# Maturing an antibody against cytochrome c, one candidate at a time

The target is cytochrome c from an unclassified *Devosia* species.

Target sequence: MTDGEQIYKYHCWNCHGEGPGKPGTTALAALHGDSLPAVLEERTDLDPEYIRYLVRNGVSIMPHFRQTHISDTQLEALVDYLTRNNLQ

Starting antibody Fv, with HC and LC each numbered sequentially: VH: EVQLVQSGAEVKKPGSSVKVSCKASGGISNNLSVSWVRQAPGQGLEWMGGYNSFRGTTNYAQKFQGRVTITADESTSTAYMELSSLRSEDTAVYYCARHLNFSLGDDPGLTQVLLYWGQGTLVTVSS VL: DIQMTQSPSSLSASVGDRVTITCRASQSISTYLNWYQQKPGKAPKLLIYDADWLLSGVPSRFSGSGSGTDFTLTISSLQPEDFATYYCQQSYSDVATFGQGTKLEIK

A model of the two together, with the target as the first chain:
């Protein structure tokens, strides 16, 4: 069974989790300061299409993930998880 | 889902001004980056200008520089476009379009990807 | 402002045909080229951005290619719902520009 939270914890948490030693969180904090949350799980404004783009293409030091690492079905579950707090 | 609802159709006389509003809902964020695009009857799309809410900057197509003013009110999630000194050739449907939210990346070439579009506002300029 | 030129201006084709629409920029725009579809009386709809990235929900018969100054939109097997006007748009500059459009009609 694919679970968006489990996929996030397995592939994304080590770089985007809360706390020190998280290079994705550190990079987003440097980019936005206090204007947007640096921890991805706290965001409420993520576009599903851009998550798909970044997972597949990477950005800067963030690696891309091919379908053999995150399947298309798993990617949709991840997108649903990360956008769960977007306003209705 | 993000929805963009524009103000209603307007009939204007030459020499006057029009101000069209574009309200975002259904996915409101503090990142209201919007372009304004017009389309005259039977013609193609024409980018007029845009607002980048991440940088607080506004850019205009050279053709409209000096006649168009684009503003945004982030507290109401509403963008505005005002076009002055109207002429008959300004008769068109005016669209607002929200940009892709590029806040997870740093690629400036993706900031003006026009992901969500309003329904359009017909502005008719006639004597 | 960067000028975008589409070819052809109009095209007649049959269901099942493969069609190709081209877009040329007046200067290099890297891969920052987006494609839109517009049906009469409707707002445009984004199909492709970053030259070749297909939006979720857009049929796989659509594809984009190119970099620099020359870009192509291809529809591999035309369907009845694909008869529309197609626009390219560069987002390389802070001042975006559209091509003049390509009207795709039933033969």
């Amino acid at each position: 069974m694919t679970d968006g939270e489990q996929i996030y914890k397995y592939h994304c948490w080590n770089c985007h989790g809360e706390g020190p030693g998280k290079p994705g969180t550190t990079a987003l904090a440097a980019l936005h300061g206090d204007s947007l949350p640096a921890v991805l799980e706290e965001r409420t404004d993520l576009d599903p299409e851009y998550i798909r783009y970044l997972v597949r293409n990477g950005v800067s030091i963030m690696p891309h993930f091919r379908q053999t690492h995150i399947s298309d079905t798993q990617l949709e579950a991840l997108v649903d998880y990360l956008t769960r707090n977007n306003l209705q | 889902e993000v929805q963009l609802v524009q103000s209603g159709a307007e009939v204007k006389k030459p020499g006057s001004s029009v101000k069209v509003s574009c309200k975002a809902s259904g996915g409101i964020s503090n990142n209201l980056s919007v372009s304004w695009v017009r389309q005259a009857p039977g013609q193609g799309l024409e980018w007029m200008g845009g607002y980048n809410s991440f940088r607080g900057t506004t850019n205009y197509a050279q053709k409209f520089q000096g006649r168009v003013t684009i503003t945004a009110d982030e507290s109401t999630s509403t963008a505005y476009m005002e076009l002055s000194s109207l002429r008959s050739e300004d008769t068109a449907v005016y669209y607002c379009a929200r940009h892709l939210n590029f806040s997870l990346g740093d690629d400036p070439g993706l900031t003006q990807v026009l992901l969500y579009w309003g329904q359009g506002t017909l502005v008719t300029v006639s004597s | 402002d960067i000028q975008m030129t589409q070819s052809p201006s109009s095209l007649s084709a049959s269901v099942g045909d493969r069609v190709t629409i081209t877009c040329r920029a007046s200067q290099s725009i890297s891969t920052y080229l987006n494609w839109y579809q517009q049906k009469p009386g409707k707002a445009p709809k984004l199909l492709i951005y970053d030259a070749d990235w297909l939006l979720s929900g857009v049929p796989s018969r659509f594809s984009g290619s190119g970099s620099g100054t020359d870009f192509t939109l291809t529809i591999s097997s035309l369907q009845p719902e694909d008869f529309a006007t197609y626009y390219c748009q560069q987002s390389y500059s802070d001042v975006a520009t559209f091509g003049q459009g390509t009207k795709l009609e039933i033969k």

Every structure and every binding outcome below was computed from models, not measured, so each effect should be read as a prediction.

## HC CDR3 facing LC CDR2

The first candidate combined HC L104F, in CDR3, with LC W53Y, in CDR2. The double variant's affinity for the target was predicted to have decreased by a large margin, and the starting design remained the incumbent. There, HC L104 sat among the target's L28, L40, L46, Y50 and L54, while LC W53 lay against the target's Y53 and R56. The model could not place either new side chain with confidence. One inference is that the bulkier phenylalanine was hard to fit among those hydrophobic residues, but the two mutations were not separated.

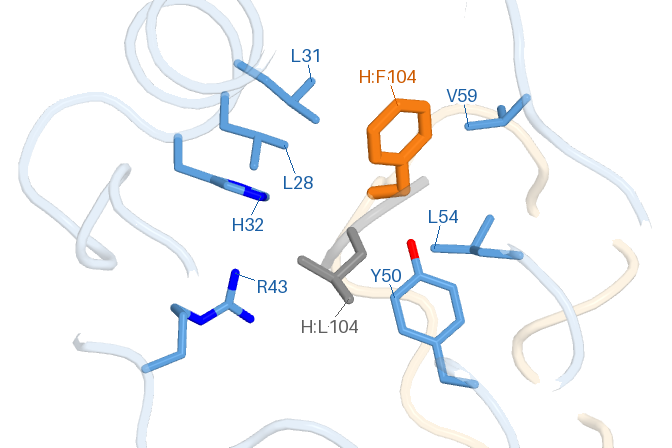
HC L104F in close-up, old side chain gray, new one orange, and target residues including L28, Y50 and L54 blue. In every panel, a dashed line is a polar contact in that particular model; the description keeps to bonds found in a majority of the models.

The next candidate paired HC R98Y, in CDR3, with LC D50T, in CDR2. Flag on R98Y with D50T: large affinity loss predicted. The incumbent stayed. Before the change, HC R98 formed a salt bridge with the target's D47, and LC D50 hydrogen-bonded to the target's Y53. The variant's pose was too uncertain to show what replaced these contacts. Both mutations removed a charge, and tyrosine cannot form a salt bridge with D47, which may account for part of the loss. How much belonged to each change is unknown.

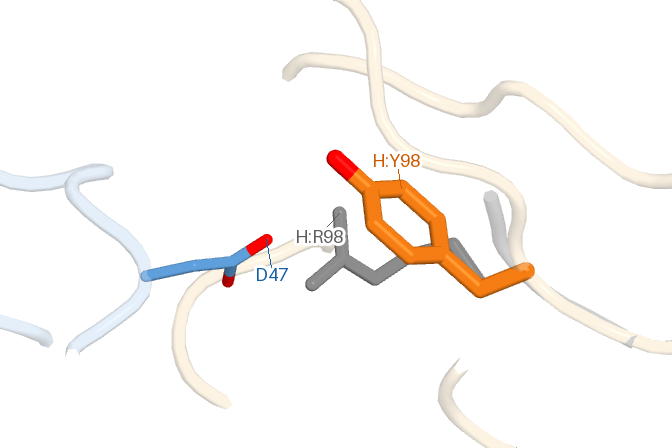
HC R98Y laid onto the earlier design's pose, beside target residue D47.

HC S103T followed, a single mutation in CDR3. The interface with the target after S103T was plausibly more stable, by a clear margin, and this candidate became the incumbent. S103 had made a backbone hydrogen bond to the target's H32 and another hydrogen bond to its R43. T103 kept both and added contact with H32 and L36. Threonine's extra methyl group probably supplied that contact without giving up the hydroxyl. HC F54 also gained contact with L36, and HC G27 a backbone hydrogen bond with L87.

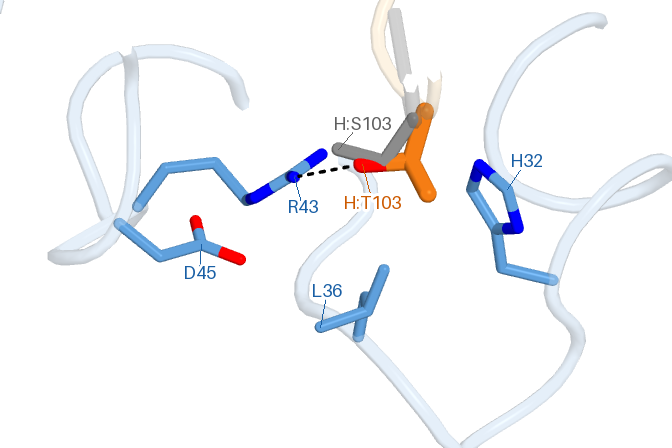
HC S103T with target residues H32, L36, R43 and D45.

## From HC CDR1 to LC CDR2

HC G26S, in CDR1, was then tried together with LC L54F, in CDR2. The G26S and L54F variant probably bound about as strongly as the incumbent, which was retained. G26 had made only slight contact with the target's L87 and Q88. S26 touched Q88 more fully, and its side chain hydrogen-bonded to that residue's backbone. LC L54 had only grazed the target's E49, and F54 had no lasting contact at all. Q88 is the last residue of the target chain shown, so a new bond there may have been worth little, though an offsetting effect from L54F cannot be excluded.

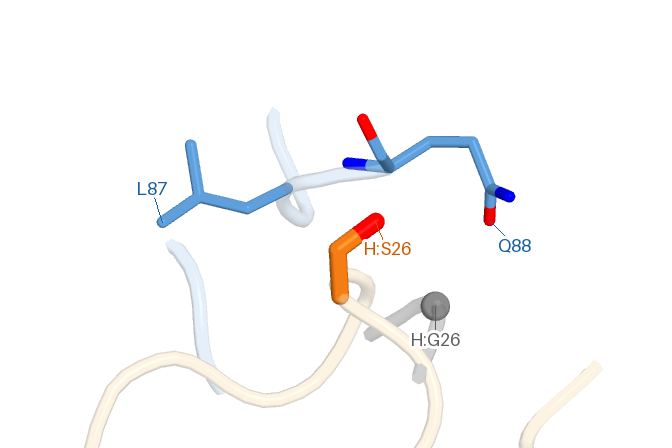
HC G26S beside target residues L87 and Q88.

The next candidate changed two neighbouring parts of LC CDR2, with D50F and L55H. The double variant's affinity for the target was predicted to have decreased greatly, and the incumbent stood. LC D50 had hydrogen-bonded to the target's Y53, while LC L55 had rested against the target's E49. Neither replacement had a dependable modelled position. Phenylalanine's side chain cannot form the hydrogen bond that aspartate made, a plausible contributor, but the pair leaves the share of L55H unresolved.

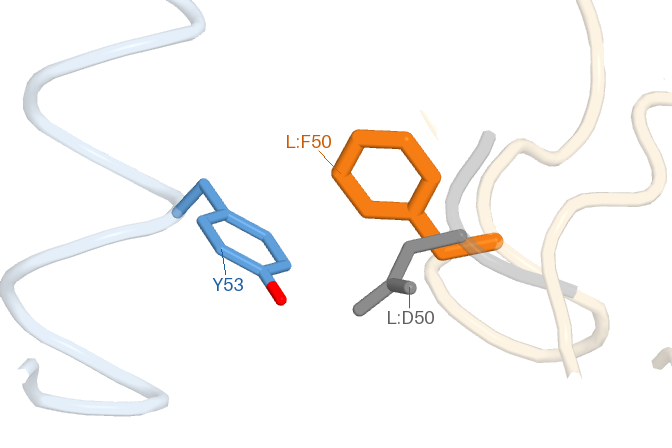
LC D50F next to target residue Y53.

## HC CDR3 and its light-chain neighbours

HC L100Y, in CDR3, was tested alone. Flag on L100Y: large affinity loss predicted. The incumbent was kept. L100 had been in contact with the target's Y50, and the model gave no trustworthy placement for Y100. Since this was the only mutation, the predicted loss can be assigned to it. The larger, more polar tyrosine may not have suited a space that accommodated leucine.

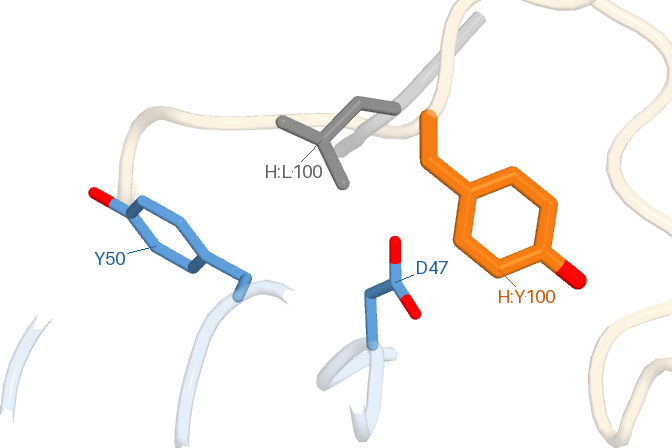
HC L100Y with target residues D47 and Y50.

HC L104M, in CDR3, came with LC L55K, in CDR2. The interface with the target after L104M and L55K was plausibly less stable, a clear but not drastic decline, and the incumbent remained. M104 still touched the same four target residues as L104: L40, L46, Y50 and L54. At the other site, K55 kept only a trace of L55's contact with the target's E49, despite their opposite charges. HC T103 also lost its side-chain contact with H32. The lost hydrophobic contact at LC 55 is one possible reason, but L104M was not cleared of blame.

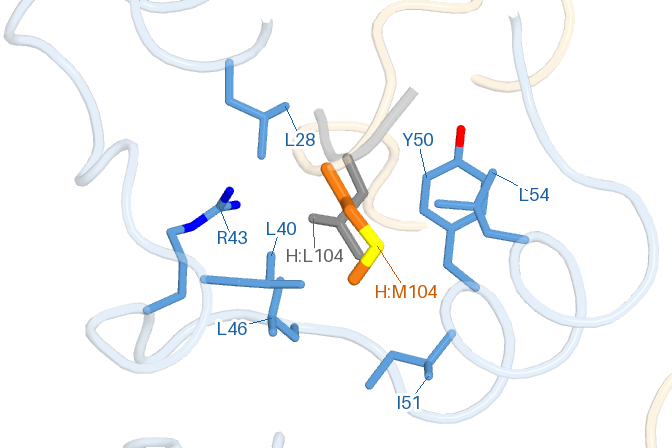
HC L104M among target residues L28, L40, L46, Y50 and L54.

The following candidate joined HC L100F, in CDR3, to LC Y49R, a framework residue beside CDR2. The L100F and Y49R variant probably bound far less strongly, so the incumbent was unchanged. HC L100 had touched the target's Y50, and LC Y49 had touched the target's Y53. The new pose was not reliable enough to compare. Phenylalanine, like the tyrosine tried earlier at HC 100, is larger than leucine, so crowding remains a reasonable inference; the contribution of Y49R is unknown.

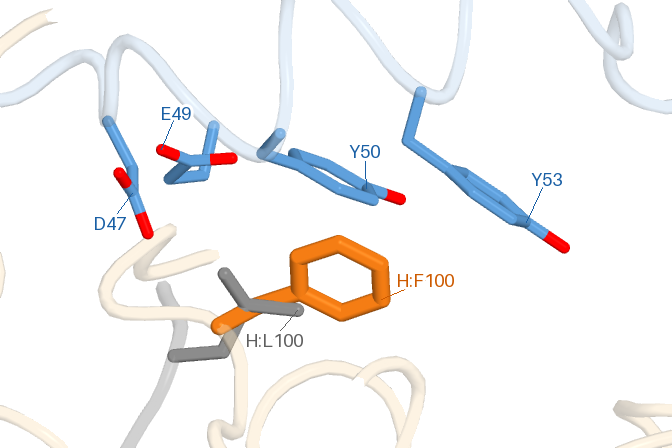
HC L100F near target residues D47, E49, Y50 and Y53.

## HC CDR1 and the light-chain edge

HC I28V was a small trim in CDR1. The variant's affinity for the target was predicted to have been maintained, and the incumbent carried on. I28 had no steady contact with the target, whereas V28 touched the target's D45. A small hydrophobic side chain has little to offer an acidic one, which may be why the added contact did not register.

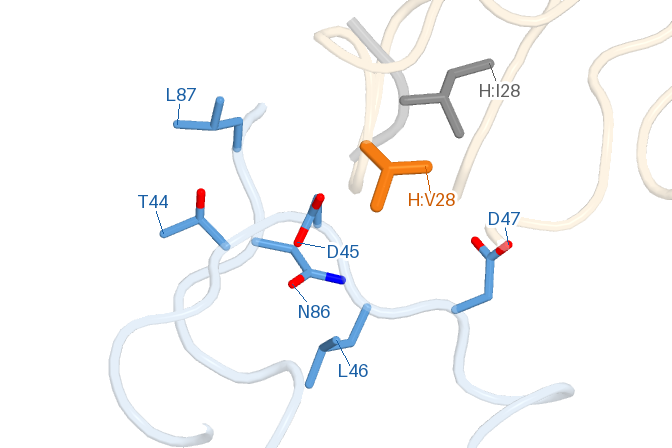
HC I28V near target residues D45, D47 and L87.

Next came HC D106N, in CDR3, with LC S56H, in CDR2. Flag on D106N with S56H: clear affinity gain predicted. This candidate became the incumbent. HC N106 kept the contact D106 had made with the target's L31. LC H56 preserved the backbone hydrogen bond to the target's E49 and the contact with R52, then reached E76 as well. Histidine's greater size probably allowed that extra contact, but the gain cannot be credited to S56H alone.

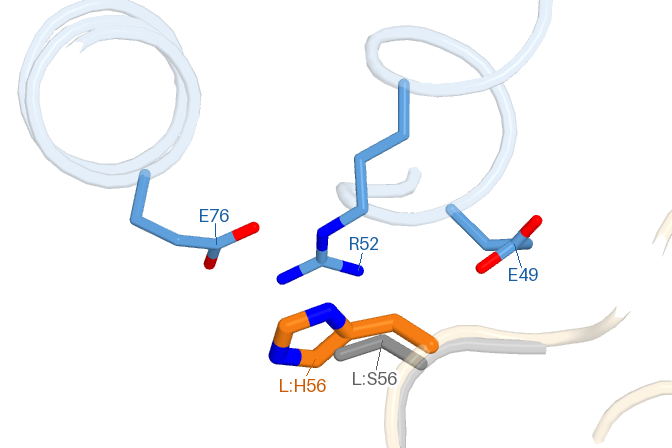
LC S56H with target residues E49, R52 and E76.

HC L100Y then returned on the new incumbent, this time with LC Y49N. The interface with the target after L100Y and Y49N was plausibly far less stable, and the incumbent held. HC L100 now touched both D47 and Y50 of the target, while LC Y49 touched E49 and Y53 and hydrogen-bonded to E49. No reliable pose emerged for the variant. L100Y had already been predicted to be very costly alone, so it may well have been enough here, leaving the effect of Y49N unreadable.

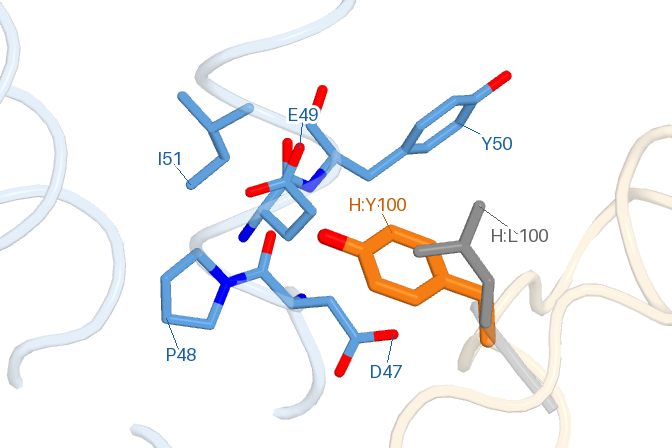
HC L100Y laid onto the earlier design's pose, near target residues D47, E49 and Y50.

## HC CDR3, CDR1 and the LC framework

HC G105T, in CDR3, was tried alone. The G105T variant probably bound about as strongly, and the incumbent was not replaced. G105 had made only marginal contact with the target's L31, Y50 and L54. T105 hydrogen-bonded to Y50 and touched Y50, L54 and V59. Meanwhile, HC L104 lost contact with L40 and gained it with L28. That rearrangement may have offset the new contacts, though the model does not settle it.

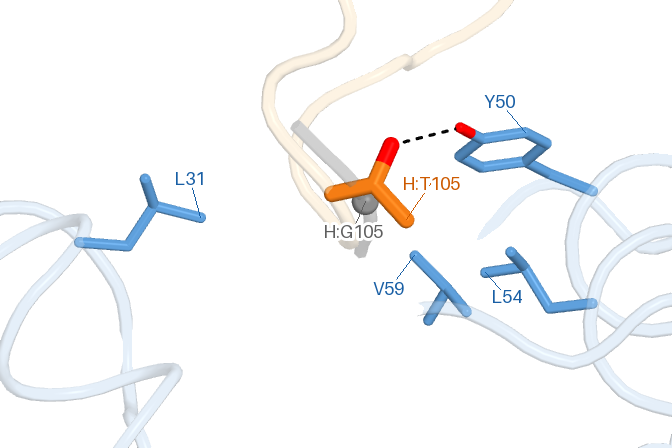
HC G105T with target residues L31, Y50, L54 and V59.

HC I28V was revisited on the current incumbent. The variant's affinity for the target was again predicted to have been maintained, and nothing was carried forward. Here both I28 and V28 touched the target's D45. The two side chains are similar in size and character, consistent with so little change.

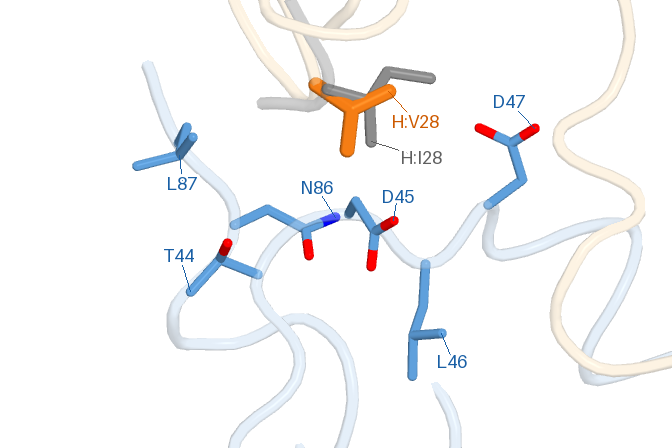
HC I28V on the later design, near target residues D45, D47 and L87.

The next candidate placed HC F102E beside HC G105T, both in CDR3. Flag on F102E with G105T: clear affinity gain predicted. The pair became the incumbent. F102 had only brushed the target's Y50, while E102 touched it more fully. T105 made the same contacts as when tested alone. HC S29 gained a side-chain hydrogen bond to the backbone of Q88, but HC L110 lost contact with Y53. Because G105T alone had made no clear difference, the gain seems to have needed F102E, either by itself or in combination. The contacts do not show why.

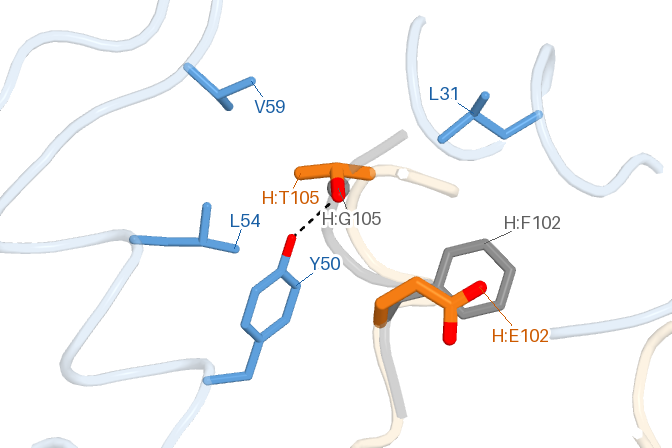
HC F102E and G105T near target residues L31, Y50, L54 and V59.

HC R98W, in CDR3, was combined with LC Y49H, in the framework. The interface with the target after R98W and Y49H was plausibly far less stable, and the incumbent stayed in place. HC R98 had held its salt bridge with the target's D47, and LC Y49 had touched E49 and Y53. The variant's pose was again uncertain. Tryptophan, like tyrosine before it, lacks the positive charge needed for that salt bridge, a likely but unisolated factor.

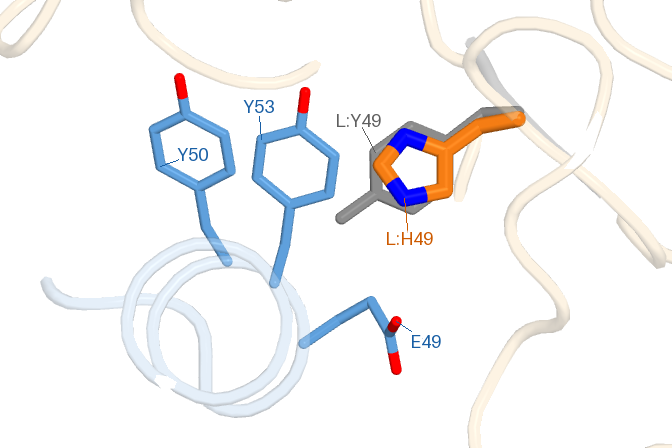
LC Y49H laid onto the earlier design's pose, near target residues E49, Y50 and Y53.

## The final design

The best design overall was the F102E and G105T candidate, which also carried HC S103T, HC D106N and LC S56H. It was predicted to bind far better than the starting antibody, with moderate confidence in its modelled interface.

Final design: VH: EVQLVQSGAEVKKPGSSVKVSCKASGGISNNLSVSWVRQAPGQGLEWMGGYNSFRGTTNYAQKFQGRVTITADESTSTAYMELSSLRSEDTAVYYCARHLNETLTNDPGLTQVLLYWGQGTLVTVSS VL: DIQMTQSPSSLSASVGDRVTITCRASQSISTYLNWYQQKPGKAPKLLIYDADWLLHGVPSRFSGSGSGTDFTLTISSLQPEDFATYYCQQSYSDVATFGQGTKLEIK

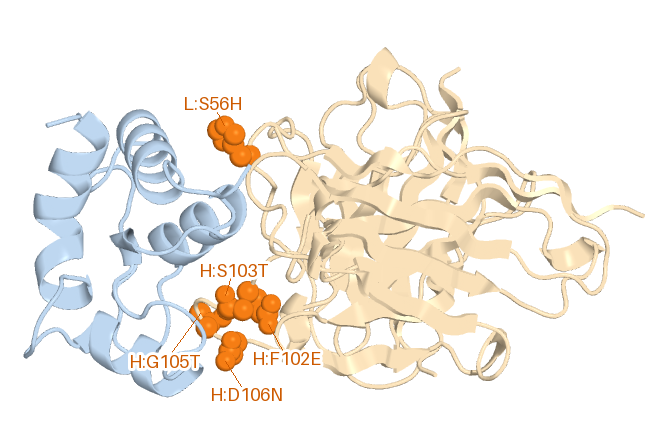
The whole final complex, target pale blue and binder pale orange, with side chains that differ from the start as orange spheres.

## What this target wants from a binder

The predictions favor a leucine at HC 100, facing the target's D47 and Y50. Tyrosine alone was very costly, and phenylalanine fared no better in a pair. Leucine is also the safer choice at HC 104, amid the target's L28, L46, Y50 and L54, although both alternatives there were tested with a second mutation.

Charge appears to matter at HC 98, where arginine meets D47, and at LC 50, where aspartate hydrogen-bonds to Y53. Uncharged replacements always accompanied large predicted losses, but never on their own. LC Y49, W53 and L55 are likewise best left alone until single mutations say more.

The clearest favorable lesson is threonine at HC 103, which joins polar contacts with H32 and R43 to added contact with H32 and L36. Histidine at LC 56 and asparagine at HC 106 are favored as a pair, as are glutamate at HC 102 and threonine at HC 105. HC 28 tolerates isoleucine or valine. Above all, the predictions advise against enlarging HC L100, and against assuming that a new contact, such as those from HC G26S or G105T, must improve binding.